# Mutating a minibinder against TnpV

The target is the bacterial protein TnpV, or possibly one domain of it: MFHWNAELYMDDKVKRKPARYRRIVEGRKIAGTCYCITLPANEKNCMDVYSSRQFWFRYYRELDIEIIGLAADREGARQVICQMAQDIIRDFGEMNAESVKAYFCAEKEGEDR

The starting design is a helical minibinder of 76 residues: METLPLRLLRLRNQAFDRIDAMGDEGYDEARAERIFNDAMAAIMRKYGLTRDEVARLILQGFQEDLRNDELLALVQ

Predicted starting complex, target first:
């Protein structure tokens, strides 16, 4: 099941048509493509990166995946990850598995406006 | 030097290349799914793998490829 972080990072192409790219992911489509940056399956890692086409496989349908970033292509994914890193280092002084988790979990708990 | 995960990733990417070659005018989602399913079935048959095993190995290959391409250096 896909869980969309409340403050989703996006590249410029996704920002122009966000519903289209979310639909590619939620529909597990192989015809479209995008890159999903997610909280990691392995707690020692900072985050995972998927091509949306990987979600077509049945193996991934049983997983709970929290999407924290979405990009139209590989270069956009690199730019999104760089922006995340800058923001996390600004707020926590470092980027590691713990600061990434705290950054994205804190926004769910601390952003009641 | 090509590990099994990287080889399966390459074979899956060849299927995507065939799908992408249809272009906008020739694009048909059902045809794309048939091309992809046929390629995955061929992999399963050639290597004696289940669908779940192919999926796991391709993910492993994807992660290996990202490490080689320095994209993951930003997430370490």
């Amino acid at each position: 099941m896909f869980h969309w972080n409340a403050e989703l990072y996006m590249d410029d192409k996704v920002k122009r048509k966000p519903a289209r790219y979310r639909r590619i992911v939620e529909g597990r489509k192989i015809a479209g493509t995008c890159y999903c940056i997610t909280l990691p399956a392995n707690e020692k890692n900072c985050m995972d990166v998927y091509s949306s086409r990987q979600f077509w496989f049945r193996y991934y349908r049983e997983l709970d995946i929290e999407i924290i970033g979405l990009a139209a292509d590989r270069e956009g994914a690199r730019q999104v990850i760089c922006q995340m890193a800058q923001d996390i280092i600004r707020d926590f002084g470092e980027m590691n598995a713990e600061s990434v988790k705290a950054y994205f979990c804190a926004e769910k708990e601390g952003e009641d406006r | 030097m090509e590990t099994l995960p990287l080889r399966l990733l390459r074979l899956r990417n060849q299927a995507f290349d065939r799908i992408d070659a249809m272009g906008d005018e020739g694009y048909d989602e059902a045809r794309a799914e048939r091309i992809f399913n046929d390629a995955m079935a061929a992999i399963m048959r050639k290597y004696g793998l289940t669908r779940d095993e192919v999926a796991r190995l391709i993910l492993q290959g994807f992660q290996e490829d990202l490490r080689n391409d320095e994209l993951l250096a930003l997430v370490q």

The site on the target includes an aromatic patch at Trp56 and Phe57, a loop around Ile30, a hydrophobic surface formed by Met47, Val49 and Ile81, and the positive charges of Arg53, Arg74 and Arg78.

All structures and outcomes here come from computed predictions, not from measurements. Each mutant is built on and compared with the baseline, the best design so far. Mutations are always in the binder, and target residues are identified as such.

## Ala55Glu + Leu66Tyr

Is the design predicted to bind worse after Ala55Glu + Leu66Tyr?

Prediction: No, it binds better, and becomes the baseline.

In helix 3, Glu55 rests against target Phe57 as alanine does, while Tyr66 gives up leucine's contact with target Val49 and finds no stable partner. The binder shifts, bringing its Arg12 to target Phe57 and its Glu29 to the target's Ile30 loop, while its Asn37 and Met40 leave the aromatic patch. The gain may come from this repositioning, and neither mutation can be credited alone.

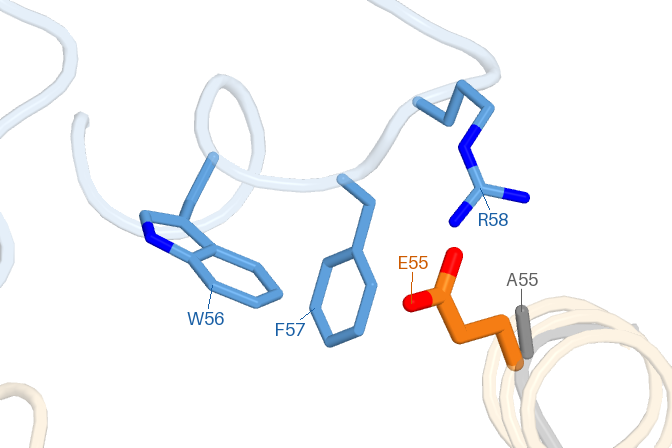
Ala55Glu near target Trp56, Phe57 and Arg58, with the old binder laid onto the new pose, the old side chain gray, the new one orange and target residues blue. These views use one predicted model apiece and draw its polar contacts as dashes; the text goes by what most predictions agree on, which may be fewer bonds.

## Arg51Gln + Glu70Met

In which direction, if any, does Arg51Gln + Glu70Met move predicted binding?

Prediction: Sharply downward, so the baseline stays.

In the baseline, Arg51 of helix 3 lies against target Trp56, and the loop residue Glu70 forms a salt bridge with target Arg74. Glutamine is shorter than arginine, and methionine cannot pair with a charge. The mutant cannot be placed reliably on the target, however, so whether either difference matters is unclear.

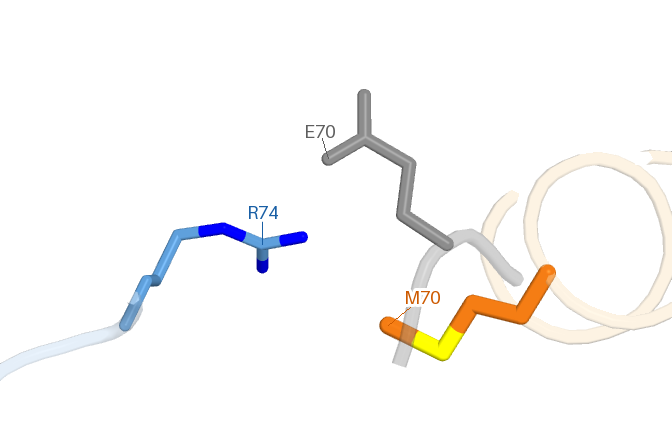
Glu70Met beside target Arg74, with the mutant laid onto the earlier pose.

## Glu29Lys + Arg51Glu

What is the verdict on Glu29Lys + Arg51Glu?

Prediction: Strongly detrimental, and the pair is dropped.

Glu29, in helix 2, touches target Lys29 and hydrogen-bonds to the backbone of target Ile30 and Ala31. A lysine here might be repelled by target Lys29. The second charge reversal alters the residue lying against target Trp56, and with no dependable model of the complex, the two effects cannot be separated.

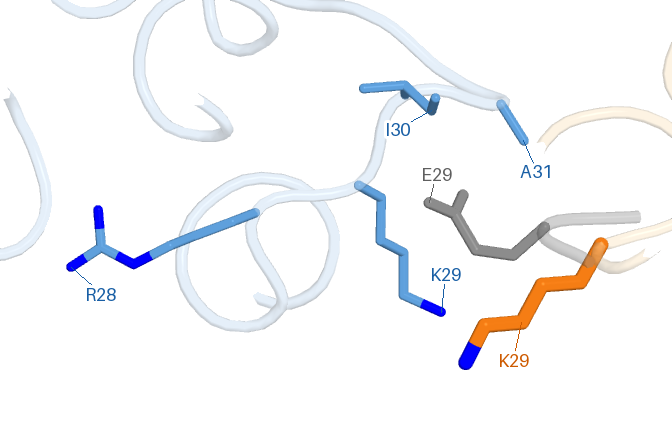
Glu29Lys near target Arg28 through Ala31, with the mutant laid onto the earlier pose.

## Glu29Phe + Glu33Leu

Which bin suits Glu29Phe + Glu33Leu: predicted stronger binder, weaker binder or no change?

Prediction: Much weaker binder, leaving the baseline in place.

Both helix 2 glutamates face the same target loop, Glu29 bonding to its backbone and Glu33 touching target Ile30. With hydrophobic replacements, no convincing binding position emerges. Despite its isoleucine, this loop may suit polar partners, since it also presents backbone groups and positive charges.

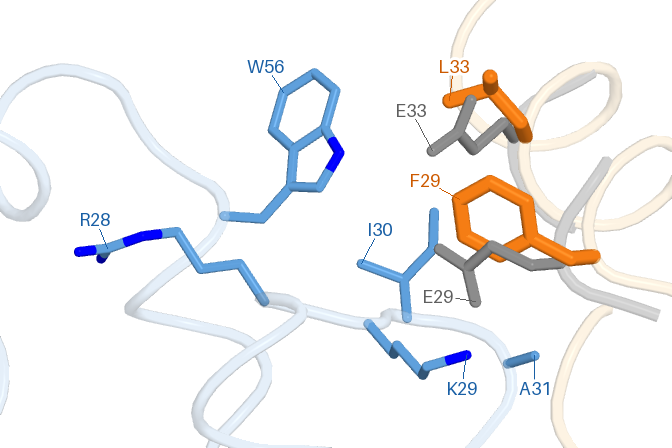
Glu29Phe + Glu33Leu near target Arg28 through Ala31 and Trp56, laid onto the earlier pose.

## Glu55Ala + Val75Thr

Is Glu55Ala + Val75Thr expected to bind worse than the baseline?

Prediction: Yes, far worse, and it is set aside.

Glu55 contacts target Phe57. Val75, in helix 4, nestles against target Met47 and Ile81 and shares a backbone hydrogen bond with target Cys46. Threonine resembles valine in shape but brings a hydroxyl to this nonpolar surface. That is a plausible cost, although the mutant's placement is too uncertain to confirm it.

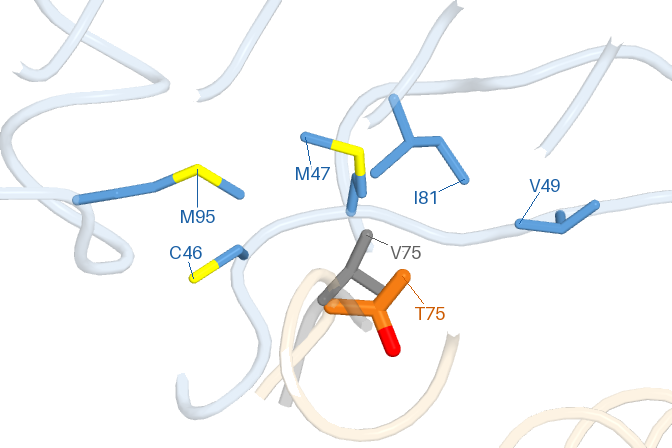
Val75Thr among target Cys46, Met47, Val49, Ile81 and Met95.

## Leu71Ala + Val75Leu

Which way, if at all, does modelled binding move with Leu71Ala + Val75Leu?

Prediction: Steeply downward, so neither mutation is kept.

Leu71 of helix 4 reaches target Tyr35, Val49, Arg74 and Arg78. Alanine removes most of that side chain, while leucine at position 75 adds bulk where valine meets target Met47 and Ile81. No reliable complex results, perhaps because this helix needs particular shapes as well as hydrophobicity.

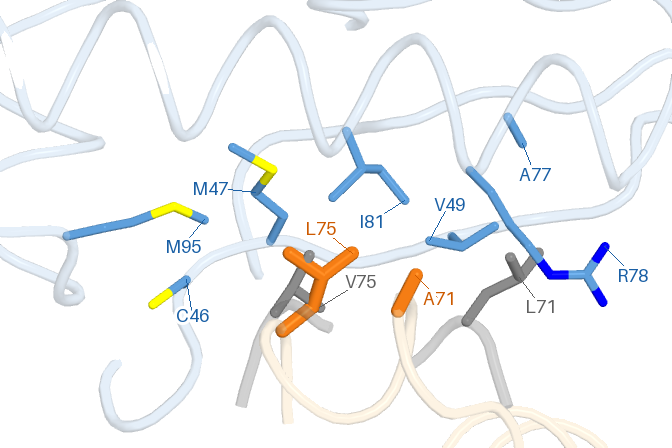
Leu71Ala + Val75Leu near target Met47, Val49, Ala77, Arg78 and Ile81.

## Glu29Met + Leu59Trp

How should Glu29Met + Leu59Trp be judged?

Prediction: Highly detrimental, and the baseline holds.

Methionine lacks the carboxylate that Glu29 can offer the backbone of target Ile30 and Ala31. In helix 3, the much larger tryptophan may crowd the spot where Leu59 meets target Tyr59 and Tyr60. Both explanations are inferences, since the mutant has no trustworthy docked structure.

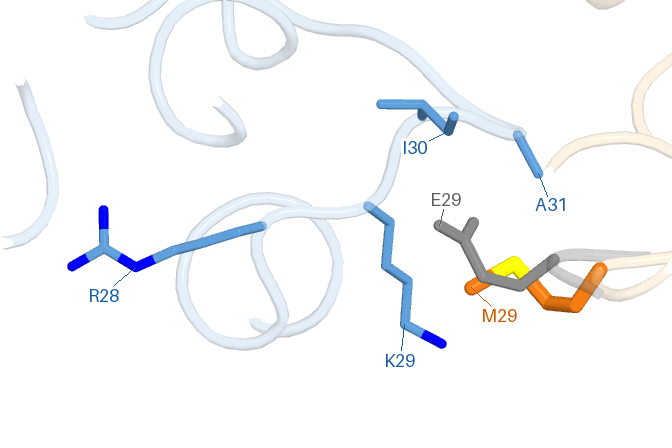
Glu29Met near target Arg28 through Ala31, with the mutant laid onto the earlier pose.

## Ala32Val + Val75Met

Does Ala32Val + Val75Met sort as a predicted stronger binder, weaker binder or no change?

Prediction: Far weaker binder, and it is discarded.

Ala32 of helix 2 sits against target Ile30 and Ala31, and Val75 against target Met47 and Ile81. Both mutations enlarge side chains that already touch the target, so either could spoil a close fit. Where the mutant would sit remains unresolved.

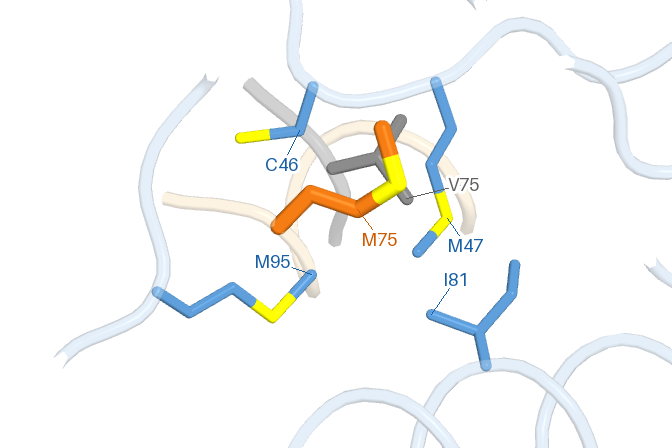
Val75Met among target Cys46, Met47, Ile81 and Met95.

## Arg51Tyr + Glu70Gly

Is predicted binding worse after Arg51Tyr + Glu70Gly?

Prediction: No, it is far better, and this mutant becomes the baseline.

Arg51's contact with target Trp56 and Glu70's salt bridge with target Arg74 both disappear, and neither replacement makes a lasting contact. The binder shifts: its Asn13 hydrogen-bonds to target Arg53, its Asp17 forms a salt bridge with the same arginine, and its Phe16 moves from target Ile30 to Trp56. Binder Glu29 loses its bonds to the target backbone. The benefit plausibly lies in this new seating of helix 1, though which mutation brings it about is unknown.

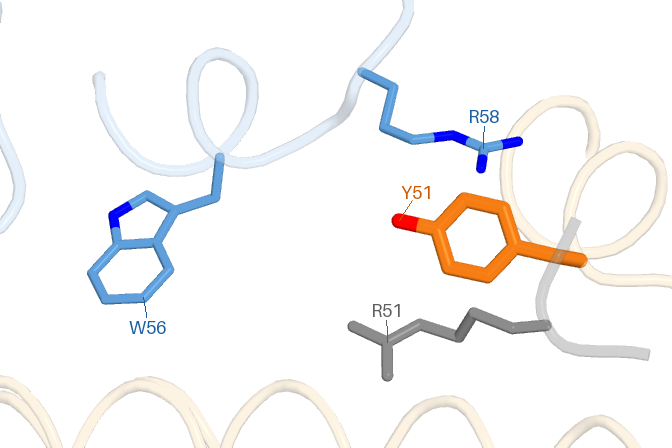
Arg51Tyr near target Trp56 and Arg58.

## Phe16Ile + Leu74Val

What is the direction of any computed change in binding for Phe16Ile + Leu74Val?

Prediction: Downward by a large margin, so the baseline stays.

Phe16 of helix 1 spans target Arg53, Trp56 and Phe57. Isoleucine touches target Ile30 and Arg53 but neither aromatic ring. In helix 4, the shorter Val74 loses leucine's hold on target Arg78 and Ile81, and binder Ile19 also parts from target Trp56. Reduced packing in both regions is the likely cause.

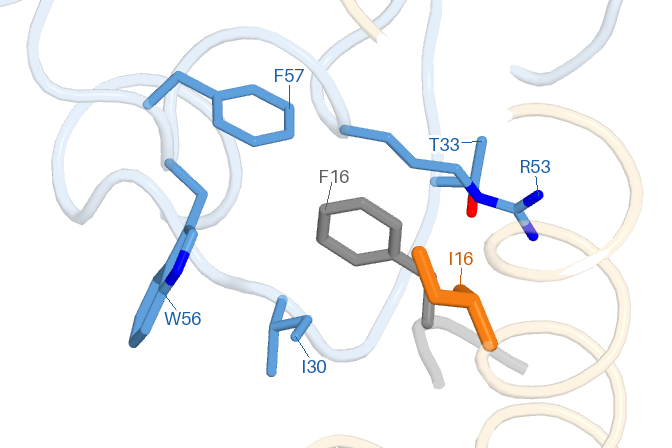
Phe16Ile among target Ile30, Thr33, Arg53, Trp56 and Phe57.

## Asp20Asn + Val75Phe

What is the verdict on Asp20Asn + Val75Phe?

Prediction: Detrimental, and neither is carried forward.

In helix 1, Asn20 preserves aspartate's hydrogen bonds to target Gly32 and Thr33 but, being neutral, loses the salt bridge with target Arg53. Phe75 still contacts target Met47, Val49 and Ile81, yet the backbone bond to target Cys46 is gone, possibly displaced by the bulky ring. Either loss could explain the decline.

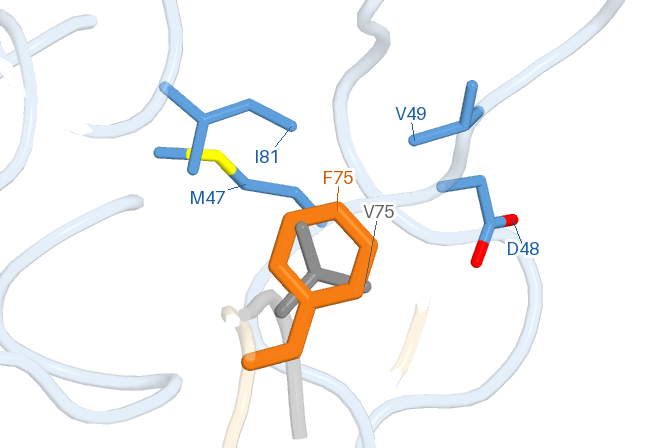
Val75Phe beside target Met47, Asp48, Val49 and Ile81.

## Tyr27Phe + Asp69Glu

Is Tyr27Phe + Asp69Glu modelled as a stronger binder, a weaker binder or no change?

Prediction: Much weaker binder, so the baseline remains.

The loop residue Tyr27 lies along target Arg28 through Ala31 and hydrogen-bonds to the backbone of that arginine. Phenylalanine, lacking the hydroxyl, touches only target Ala31. Asp69 of helix 3 pairs with target Arg74 and Arg78, whereas the longer glutamate holds neither. The binder also shifts, and its Asn13 and Asp17 release target Arg53. Even conservative substitutions can apparently upset precise polar geometry.

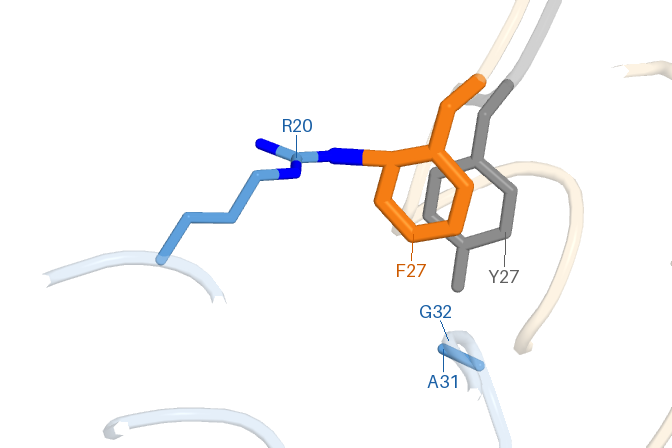
Tyr27Phe near target Arg20, Ala31 and Gly32, with the old binder laid onto the new pose.

## Phe16Tyr + Leu74Glu

Is Phe16Tyr + Leu74Glu expected to bind worse than the baseline?

Prediction: Yes, it binds worse, and is not kept.

Tyr16 retains contact with target Arg53 and Trp56 and adds a hydrogen bond to that arginine's backbone, but loses target Phe57. Glu74 only grazes target Ile81 and Met95, where leucine rests on target Arg78 and Ile81. Binder Val75 also slips off target Val49. The added bond seems not to repay the lost nonpolar contact.

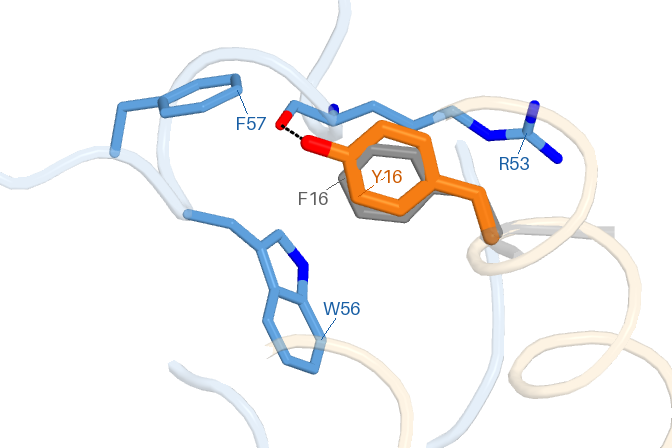
Phe16Tyr beside target Arg53, Trp56 and Phe57.

## Arg12Met + Leu49Lys

In which direction, if any, does Arg12Met + Leu49Lys move predicted binding?

Prediction: Upward. Binding improves, and both mutations join the baseline.

Position 12, in helix 1, only brushes target Phe57 as either arginine or methionine. Position 49, in a loop, has no stable target contact before or after. The contacts do not explain this gain.

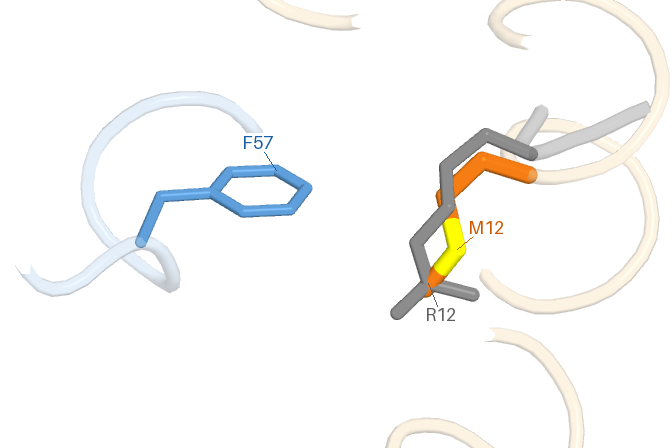
Arg12Met near target Phe57.

## Glu55Ala + Tyr66Leu

How should Glu55Ala + Tyr66Leu be judged?

Prediction: About neutral, so the baseline keeps Glu55 and Tyr66.

Ala55 still touches target Phe57 but loses hydrogen bonds to the backbone of target Arg58 and Tyr59. Leu66 exchanges tyrosine's hydrogen bonds with target Ser51 and Gln54 for packing against target Tyr35 and Val49. Elsewhere, binder Leu71 gains contacts while binder Asp69 loses its salt bridge with target Arg74. These trades appear to cancel. This mutant reverses the first pair, suggesting that a mutation's value depends on the surrounding design.

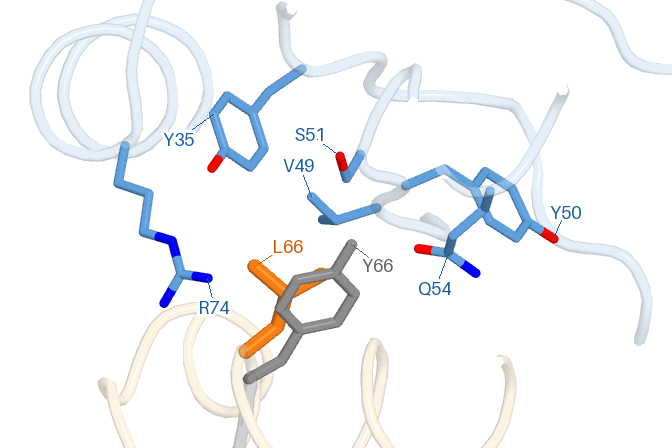
Tyr66Leu among target Tyr35, Val49, Tyr50, Ser51, Gln54 and Arg74.

## Leu59Phe + Phe62Leu

Which bin suits Leu59Phe + Phe62Leu: predicted stronger binder, weaker binder or no change?

Prediction: Weaker binder, and the baseline stands.

In this helix 3 swap, Phe59 reaches the same target residues as leucine: Gln54, Phe57, Tyr59 and Tyr60. Leu62 keeps target Gln54 but loses the ring's contacts with target Ser51 and Arg53. Binder Tyr66 also leaves target Gln54. These losses probably outweigh gains such as a hydrogen bond from binder Tyr51 to the backbone of target Arg58.

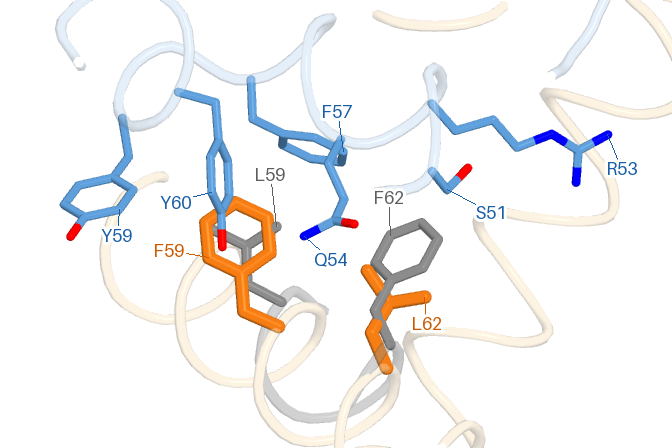
Leu59Phe + Phe62Leu near target Ser51, Arg53, Gln54, Phe57, Tyr59 and Tyr60.

## Gly23Tyr + Glu55Met

Is the design predicted to bind worse after Gly23Tyr + Glu55Met?

Prediction: No, it binds about the same, and the baseline is unchanged.

The loop residue Gly23 scarcely reaches target Ala31. Tyrosine there leans on target Arg20, but binder Asp24 loses its salbridge-forming hold on that arginine. Met55 lies against target Phe57 and Tyr59 without glutamate's hydrogen bonds to the target backbone. New packing seems to offset lost polar contacts.

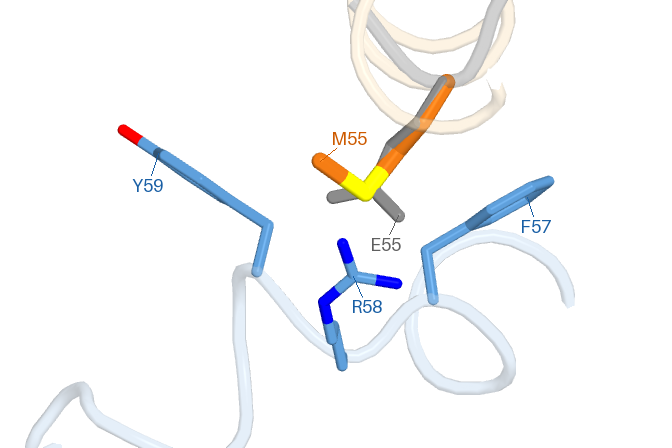
Glu55Met beside target Phe57, Arg58 and Tyr59.

## The best design overall

The design with the best predicted binding, far ahead of the start, is: METLPLRLLRLMNQAFDRIDAMGDEGYDEARAERIFNDAMAAIMRKYGKTYDEVERLILQGFQEDYRNDGLLALVQ

It carries Arg12Met + Leu49Lys + Arg51Tyr + Ala55Glu + Leu66Tyr + Glu70Gly, and its interface is modelled with confidence.

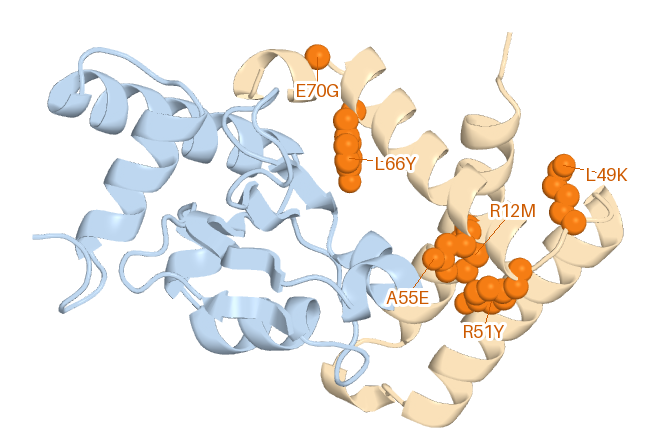
The whole final complex, with the target pale blue, the binder pale orange and side chains that differ from the start as orange spheres.

## What TnpV wants from a binder

Because mutations come in pairs, preferences at single positions are inferred. The predictions favor phenylalanine at binder position 16, against target Arg53, Trp56 and Phe57, and at 62, against target Ser51, Arg53 and Gln54, with binder Leu59 nearby. Binder Tyr27 supplies a ring and a hydroxyl to the target's Ile30 loop. On helix 4, they favor aliphatic Leu71, Leu74 and Val75 over target Met47, Val49 and Ile81.

Around this packing, the predictions favor well-placed acids: binder Asp17 and Asp20 for target Arg53, and binder Asp65 and Asp69 for the target's Arg74 and Arg78 region. Binder positions 55 and 66 appear more tolerant in the final design.

The changes to avoid, by these predictions, are shrinking the main hydrophobic side chains, making helix 4's contact face polar, enlarging Val75, removing Tyr27's hydroxyl, and neutralizing Asp20 or lengthening Asp69.